# Interface substitutions in a nanobody against ErpA

The starting design is a nanobody modelled against the bacterial iron-sulfur cluster insertion protein ErpA, with all three CDR loops touching the target.

Target sequence: MITLTDKAAVKVKQLLESENATELALRVAVRPGGCSGYSYEMFFDGEFAADDLVQTFGDVKVVVDPASLQLLEGANLDYNDGLQDAGFKITNPNASRSCGCGQSFS

Starting design: EVQLVESGGGVVQPGRSLRLSCAASGFYISLYLMHWVRQAPGKGLEWIGNINSYGNTDYNPSLKSLVTISRDDSTNTLYLQMNSLRAEDTAIYYCARMNFFTQEFDYWGKGTLVTVSS

Folding the sequences together gives this model.
């Protein structure tokens, strides 16, 4: 299971509404690559497989494929609305090391 | 469809002020971290500053006393006010939208040319 903070859920909903795409979910995936061996990928997706994990946070759905979930178990997705480091941030207990930007881990 | 269109450029004399506009369509400008950047002839991109959804701004320290970023949510338009223009401010000025997932710019305007010349 992953978690989505209230701030992050509100922001995802706002972005979906801005693009008139409220039927889509936030896909969170882990793929090989990046500076630390694995990288996070996040995008809006409307195609779900039967074995995807779908979680609801308010009006927002988060979808994770089973392979990615093994590397994301217990991860927390937050949103920072600052000027210098704005964006979504993943805190992942499965990561022993992460890139300074927070977009990859090992 | 996301579009950004800059305007307000032209030839201005040194010491004068100029306000540039960036008209956005396909998204609500107030929900994003929006940036101004510029590229002088033969040079790389130089970041000018940004404005977030709360209206808070941050600026390149070398330009902070010369520029002000604002927006009008009712017209979905971003502004760059430039004061005390100098010859080195001659550049193409772009507005850009940050992607919150990648922290990279995902959409740019075509730019508007500002020439500071006596």
């Amino acid at each position: 299971m992953i978690t989505l903070t209230d701030k992050a859920a509100v922001k995802v909903k706002q972005l979906l509404e801005s693009e008139n795409a409220t039927e889509l979910a936030l896909r969170v995936a882990v793929r090989p690559g990046g500076c630390s061996g694995y990288s996070y990928e996040m995008f809006f997706d409307g195609e779900f497989a039967a074995d995807d994990l779908v979680q609801t946070f308010g009006d927002v759905k988060v979808v994770v494929d089973p392979a990615s979930l093994q590397l994301l178990e217990g991860a927390n997705l937050d949103y920072n609305d600052g000027l210098q480091d704005a964006g979504f941030k993943i805190t992942n207990p499965n990561a022993s090391r992460s890139c300074g930007c927070g977009q990859s881990f090992s | 469809e996301v579009q950004l269109v800059e305007s307000g450029g032209g030839v201005v004399q040194p010491g004068r002020s100029l306000r540039l506009s960036c008209a956005a369509s396909g998204f609500y400008i107030s929900l994003y971290l929006m940036h101004w950047v510029r590229q002088a002839p033969g040079k790389g991109l130089e970041w000018i500053g940004n404005i977030n959804s709360y209206g808070n701004t941050d600026y390149n320290p070398s330009l902070k006393s010369l520029v002000t970023i604002s927006r009008d949510d009712s017209t979905n338009t971003l502004y760059l006010q430039m004061n005390s223009l100098r010859a080195e401010d001659t550049a193409i000025y772009y507005c850009a939208r940050m992607n919150f997932f990648t922290q990279e710019f995902d959409y740019w305007g075509k730019g508007t040319l500002v020439t500071v010349s006596s």

All structures and binding outcomes here are computed, and none has been checked by experiment. Numbering is sequential along each chain rather than by an antibody scheme, and residues are the binder's unless assigned to the target.

CDR1 lies along the target helix spanning K11 to E19, and CDR2 covers the target loop around D81 and L83. In CDR3, F100 sits among target L15, Y79 and F88, while F101 meets a hydrophobic patch on the target's strands.

## The helix edge and the target's D81 loop

The first step, R to E at position 97, is predicted to be strongly deleterious. R97 forms a salt bridge with target E19, and the variant cannot be placed reliably. Repulsion between the two carboxylates is the likely cause.

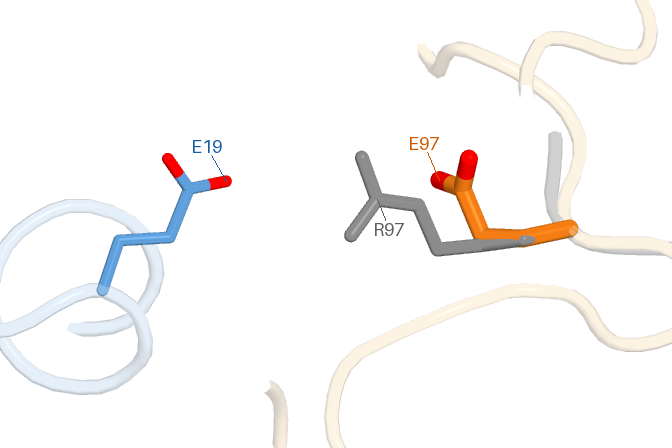
R to E at position 97, overlaid on the earlier pose, with the old side chain gray, the new one orange and target E19 blue. The close-ups each come from a single predicted structure, whose polar contacts are dashed; only those that persist from model to model count as bonds in the text.

Combining N to L at position 50, Y to H at 54 and Q to V at 103 is predicted to be neutral. L50 trades a backbone hydrogen bond with target L83 for packing, and H54 still bonds to target D81. V103 loses the hydrogen bond to target Q103, while L33 settles against target A86. Gains and losses may cancel, and the start remains the running best.

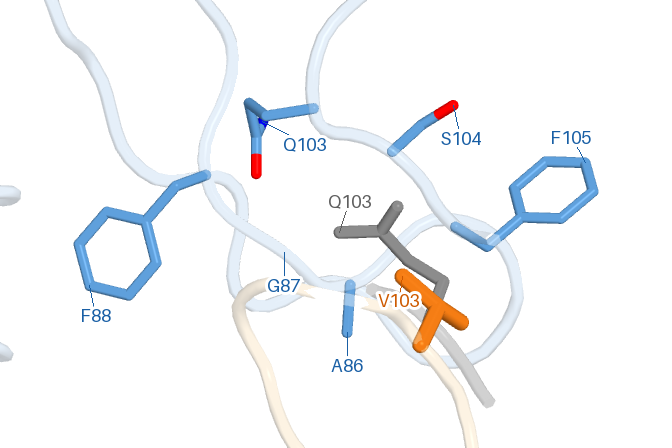
Q to V at position 103, near target A86, F88 and Q103.

A variant with L to V at position 33, N to P at 52 and S to N at 53 badly underperforms in silico. No dependable pose emerges. N52 had rested on target L83, and proline may distort CDR2, although its effect is not isolated.

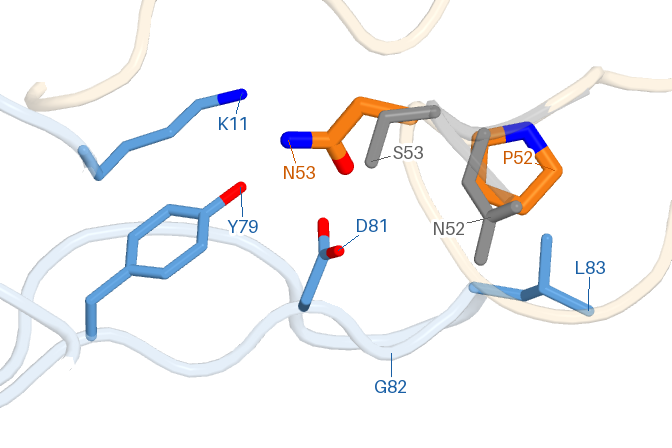
N to P at position 52 and S to N at 53, overlaid on the earlier pose near target D81 and L83.

With Y to D at position 54, the design is predicted to bind more tightly and becomes the running best. The tyrosine's hydrogen bond and packing with target D81 give way to two neighbouring negative charges, so the contacts do not explain the gain.

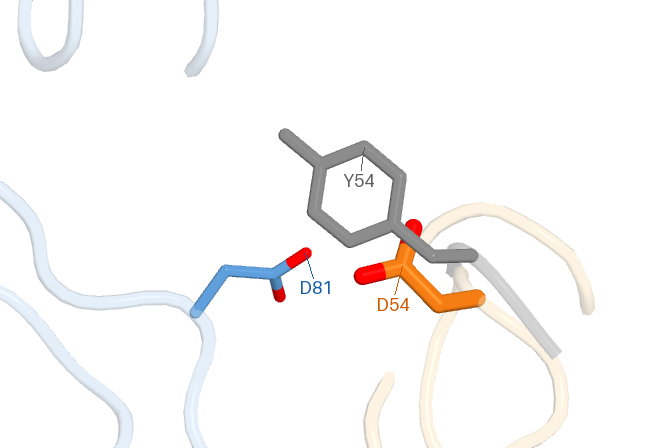
Y to D at position 54, beside target D81.

L to F at position 33 is predicted to be deleterious. Leucine only grazes the target loop, whereas phenylalanine presses on its D81 and A86. However, N50 loses its hydrogen bond to target L83 and F100 its packing on target A86, suggesting that the ring displaces its neighbours in this setting.

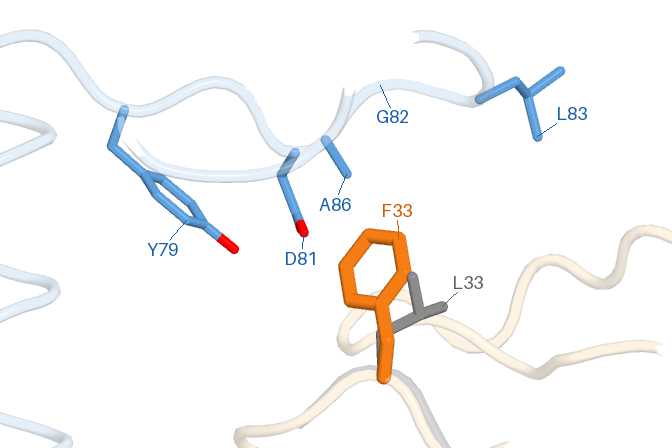
L to F at position 33, with target D81, L83 and A86.

## The hydrophobic patch and its surroundings

After F to M at position 101, the design is predicted to bind more weakly. Both side chains contact target L26, M42, F44 and F88, but a rigid ring may fill this patch better. Elsewhere, Q103 gains a hydrogen bond, while the R97 salt bridge and the Y28 backbone bond to target S18 disappear.

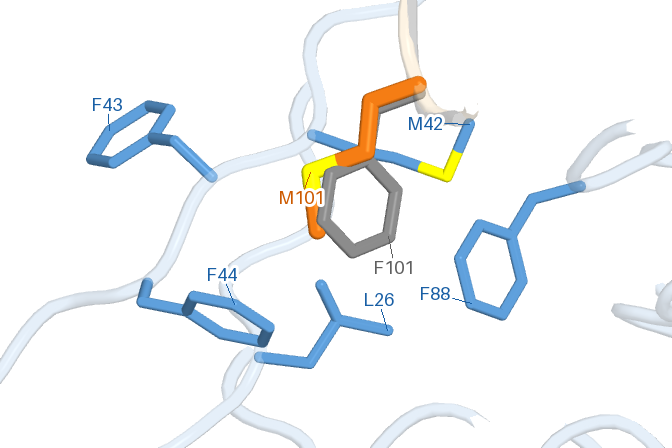
F to M at position 101, among target L26, M42, F44 and F88.

Pairing F to R at position 27 with L to E at 33 is predicted to be strongly deleterious. Both original residues touch the target only lightly, yet the variant has no reliable placement. A carboxylate facing target L83 and A86 may be costly, as may losing any support F27 gives CDR1.

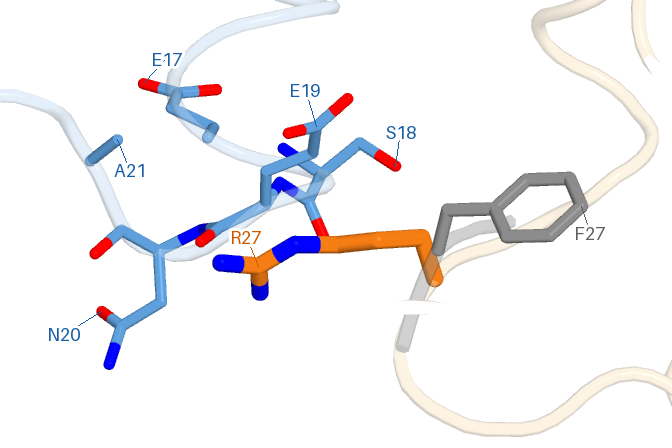
F to R at position 27, overlaid on the earlier pose near target S18 and E19.

The variant with N to I at position 50 and F to L at 100 far outperforms the running best in silico and replaces it. L100 keeps the backbone hydrogen bond to target F88 and the packing on target L15, Y79 and F88, shedding the ring's other contacts. I50 merely brushes target L83, L33 now meets target A86, and Y28 and D58 lose hydrogen bonds. Leucine may fit the nonpolar site more easily, but neither substitution can be credited alone.

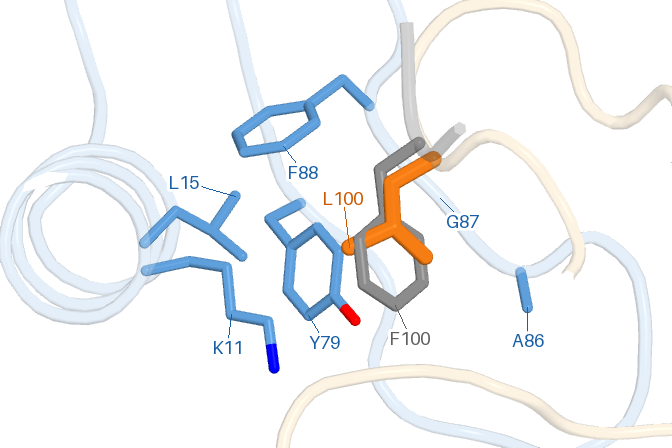
F to L at position 100, with target L15, Y79 and F88.

Together, L to I at position 33, N to A at 56 and M to A at 98 are predicted to weaken binding. I33 and A56 preserve their predecessors' contacts, but A98 no longer reaches target A86, and L100 loses target Y79. Shortening residue 98 plausibly loosens CDR3.

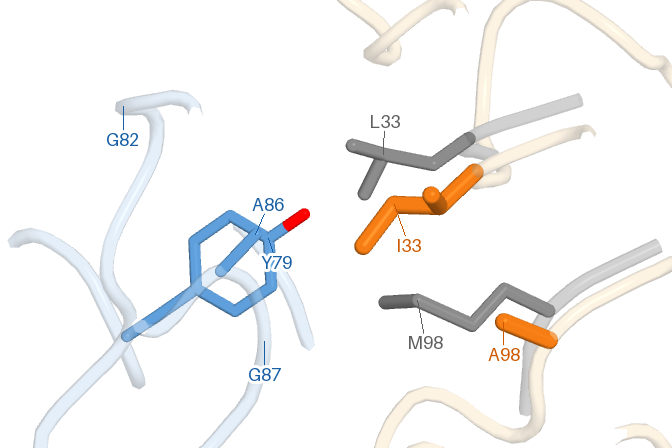
L to I at position 33 and M to A at 98, near target Y79 and A86.

S to G at position 53 is predicted to be neutral and is not retained. Serine only skims target K11, so glycine appears to give up little.

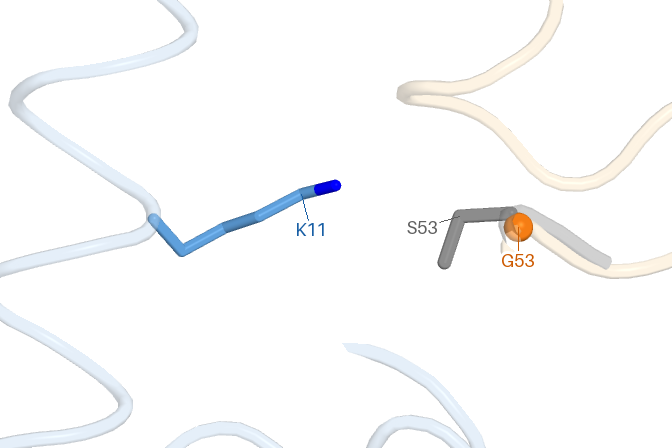
S to G at position 53, near target K11.

## The helix face and the CDR3 rim

L to H at position 31 with T to L at 102 underperforms by a wide margin in silico. H31 keeps leucine's contacts with target K11 and Q14, adding a hydrogen bond to the latter's backbone and packing on target S18. L102 loses a faint contact with target Q103. These changes do not readily explain so large a drop.

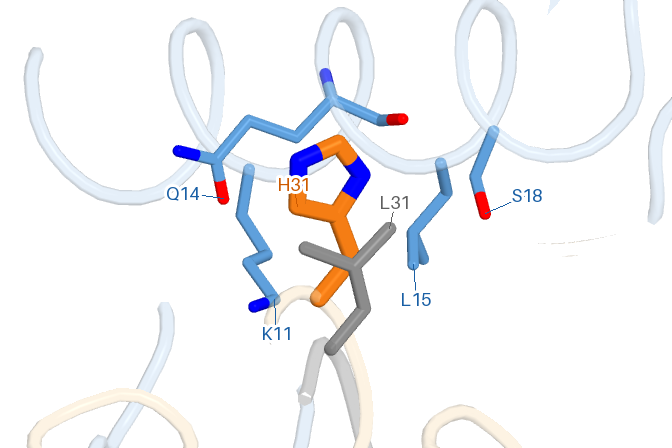
L to H at position 31, along target K11, Q14 and S18.

A step combining D to L at position 58, L to N at 100 and T to N at 102 is predicted to weaken binding greatly. L58 gains packing on target L83, N102 makes no lasting contact, and M98 leaves target A86. N100 keeps the backbone pairing and hydrogen-bonds to target Y79, but loses target L15. Burying an amide in this hydrophobic site may cost more than the new bond returns.

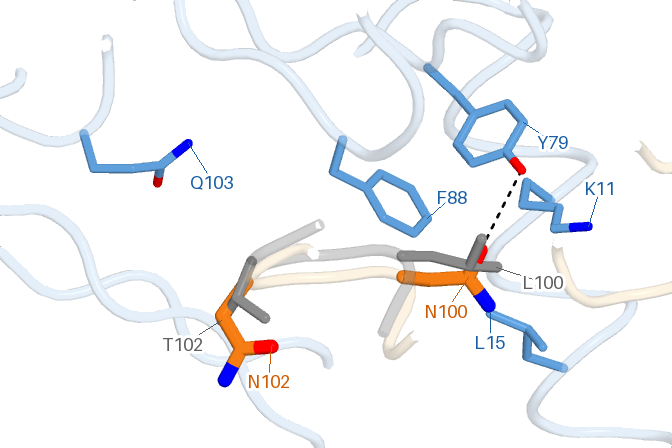
L to N at position 100 and T to N at 102, with target L15, Y79, F88 and Q103.

N to W at position 56 plus T to Q at 102 is predicted to be deleterious. W56 lies on target L83 as asparagine did, and Q102 gains a hydrogen bond to the backbone of target Y40. The contacts offer no clear cause.

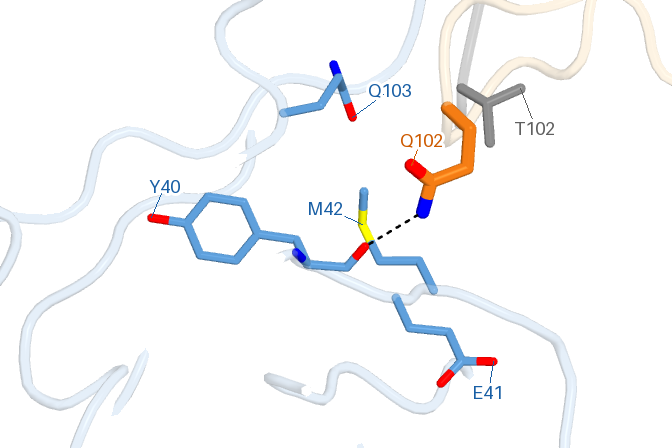
T to Q at position 102, near target Y40 and Q103.

## CDR1 and the surface around target A86

On its own, L to I at position 33 is predicted to be neutral, leaving the running best unchanged. Either isomer rests on target A86. This points to the alanines at 56 and 98 as the likelier liability in the earlier triple substitution.

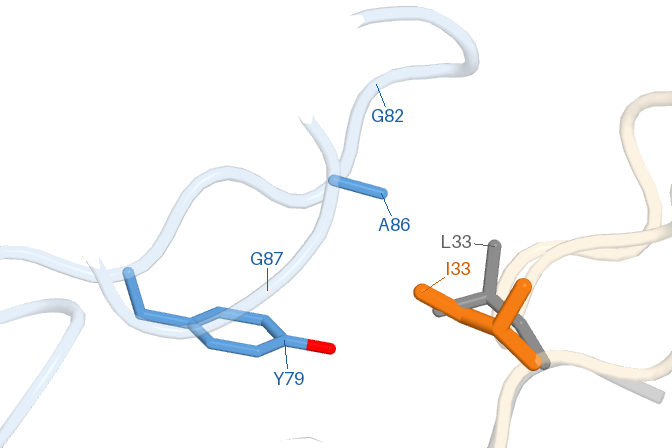
L to I at position 33, beside target G82 and A86.

With L to N at position 31 and M to V at 98, the design is predicted to bind far more weakly. N31 adds hydrogen bonds to target Q14 and S18, while V98 loses target A86. The outcome fits a preference for leucine at 31 and a long side chain at 98, without separating the two.

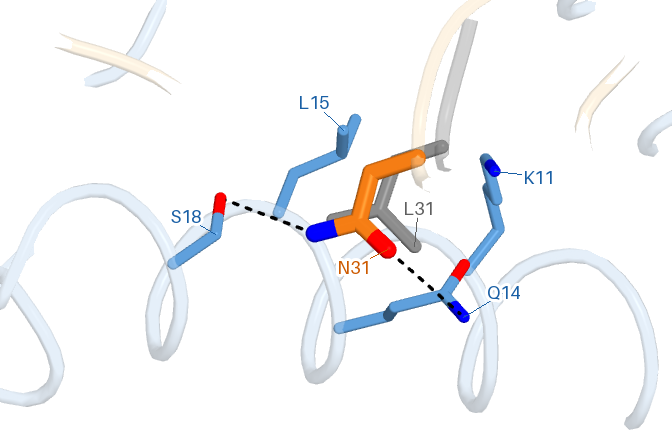
L to N at position 31, along target K11, Q14 and S18.

The combination of Y to L at position 28, L to F at 33 and N to I at 56 is predicted to be beneficial and is carried forward. L28 stays on target S18 and I56 on target L83, while F33 spreads across target D81, L83 and A86. I50 now packs against target L83, and S53 and Q103 gain hydrogen bonds to target D81 and K89, respectively. Since F33 alone underperforms in an earlier background, it may need nonpolar neighbours such as I50 and I56, or the accompanying substitutions may outweigh its cost.

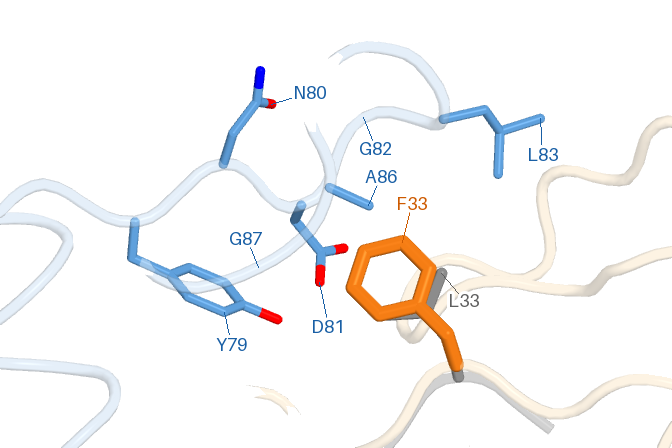
L to F at position 33, with target D81, L83 and A86.

Introducing L to F at position 31, D to I at 58 and Q to L at 103 is predicted to be strongly deleterious. F31 exchanges target L15 for target S18, L103 forfeits hydrogen bonds to target F88, K89 and Q103, and M98 loses target A86. These losses apparently outweigh I58's packing on target L83 and renewed polar contacts with the helix, including the R97 salt bridge.

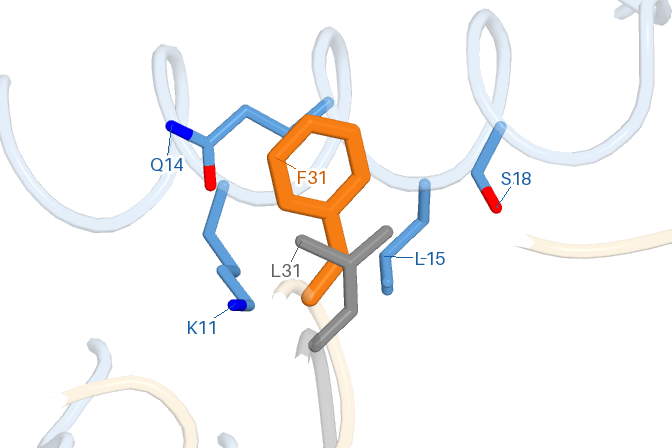
L to F at position 31, along target Q14, L15 and S18.

## The interface as a whole

The best design overall carries L28, F33, I50, D54, I56 and L100. It far outperforms the start in silico, and its interface is predicted with confidence.

Final design: EVQLVESGGGVVQPGRSLRLSCAASGFLISLYFMHWVRQAPGKGLEWIGIINSDGITDYNPSLKSLVTISRDDSTNTLYLQMNSLRAEDTAIYYCARMNLFTQEFDYWGKGTLVTVSS

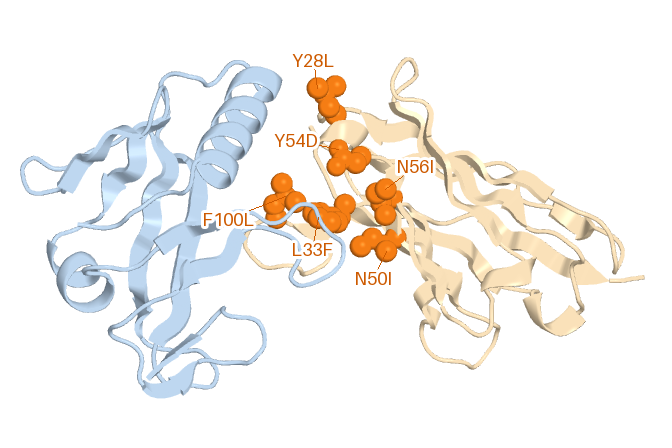
The final complex, with the target pale blue, the binder pale orange and side chains that differ from the start as orange spheres.

The predictions favor a hydrophobic CDR3 tip: leucine at 100 against target L15, Y79 and F88, with its backbone paired to target F88, and phenylalanine at 101 on the strand patch. Around target L83 and A86, they favor a nonpolar group of F33, I50, I56 and M98, supported mainly by combined substitutions. Leucine suits position 31 on the helix, and glutamine supplies hydrogen bonds at 103. Aspartate is preferred to tyrosine at 54, for reasons the contacts leave open.

The predictions argue against glutamate at 97 and methionine at 101. Less directly, they disfavor an acidic residue at 33, proline at 52, short side chains at 98, and polar replacements at 31 or 100, even when these add hydrogen bonds.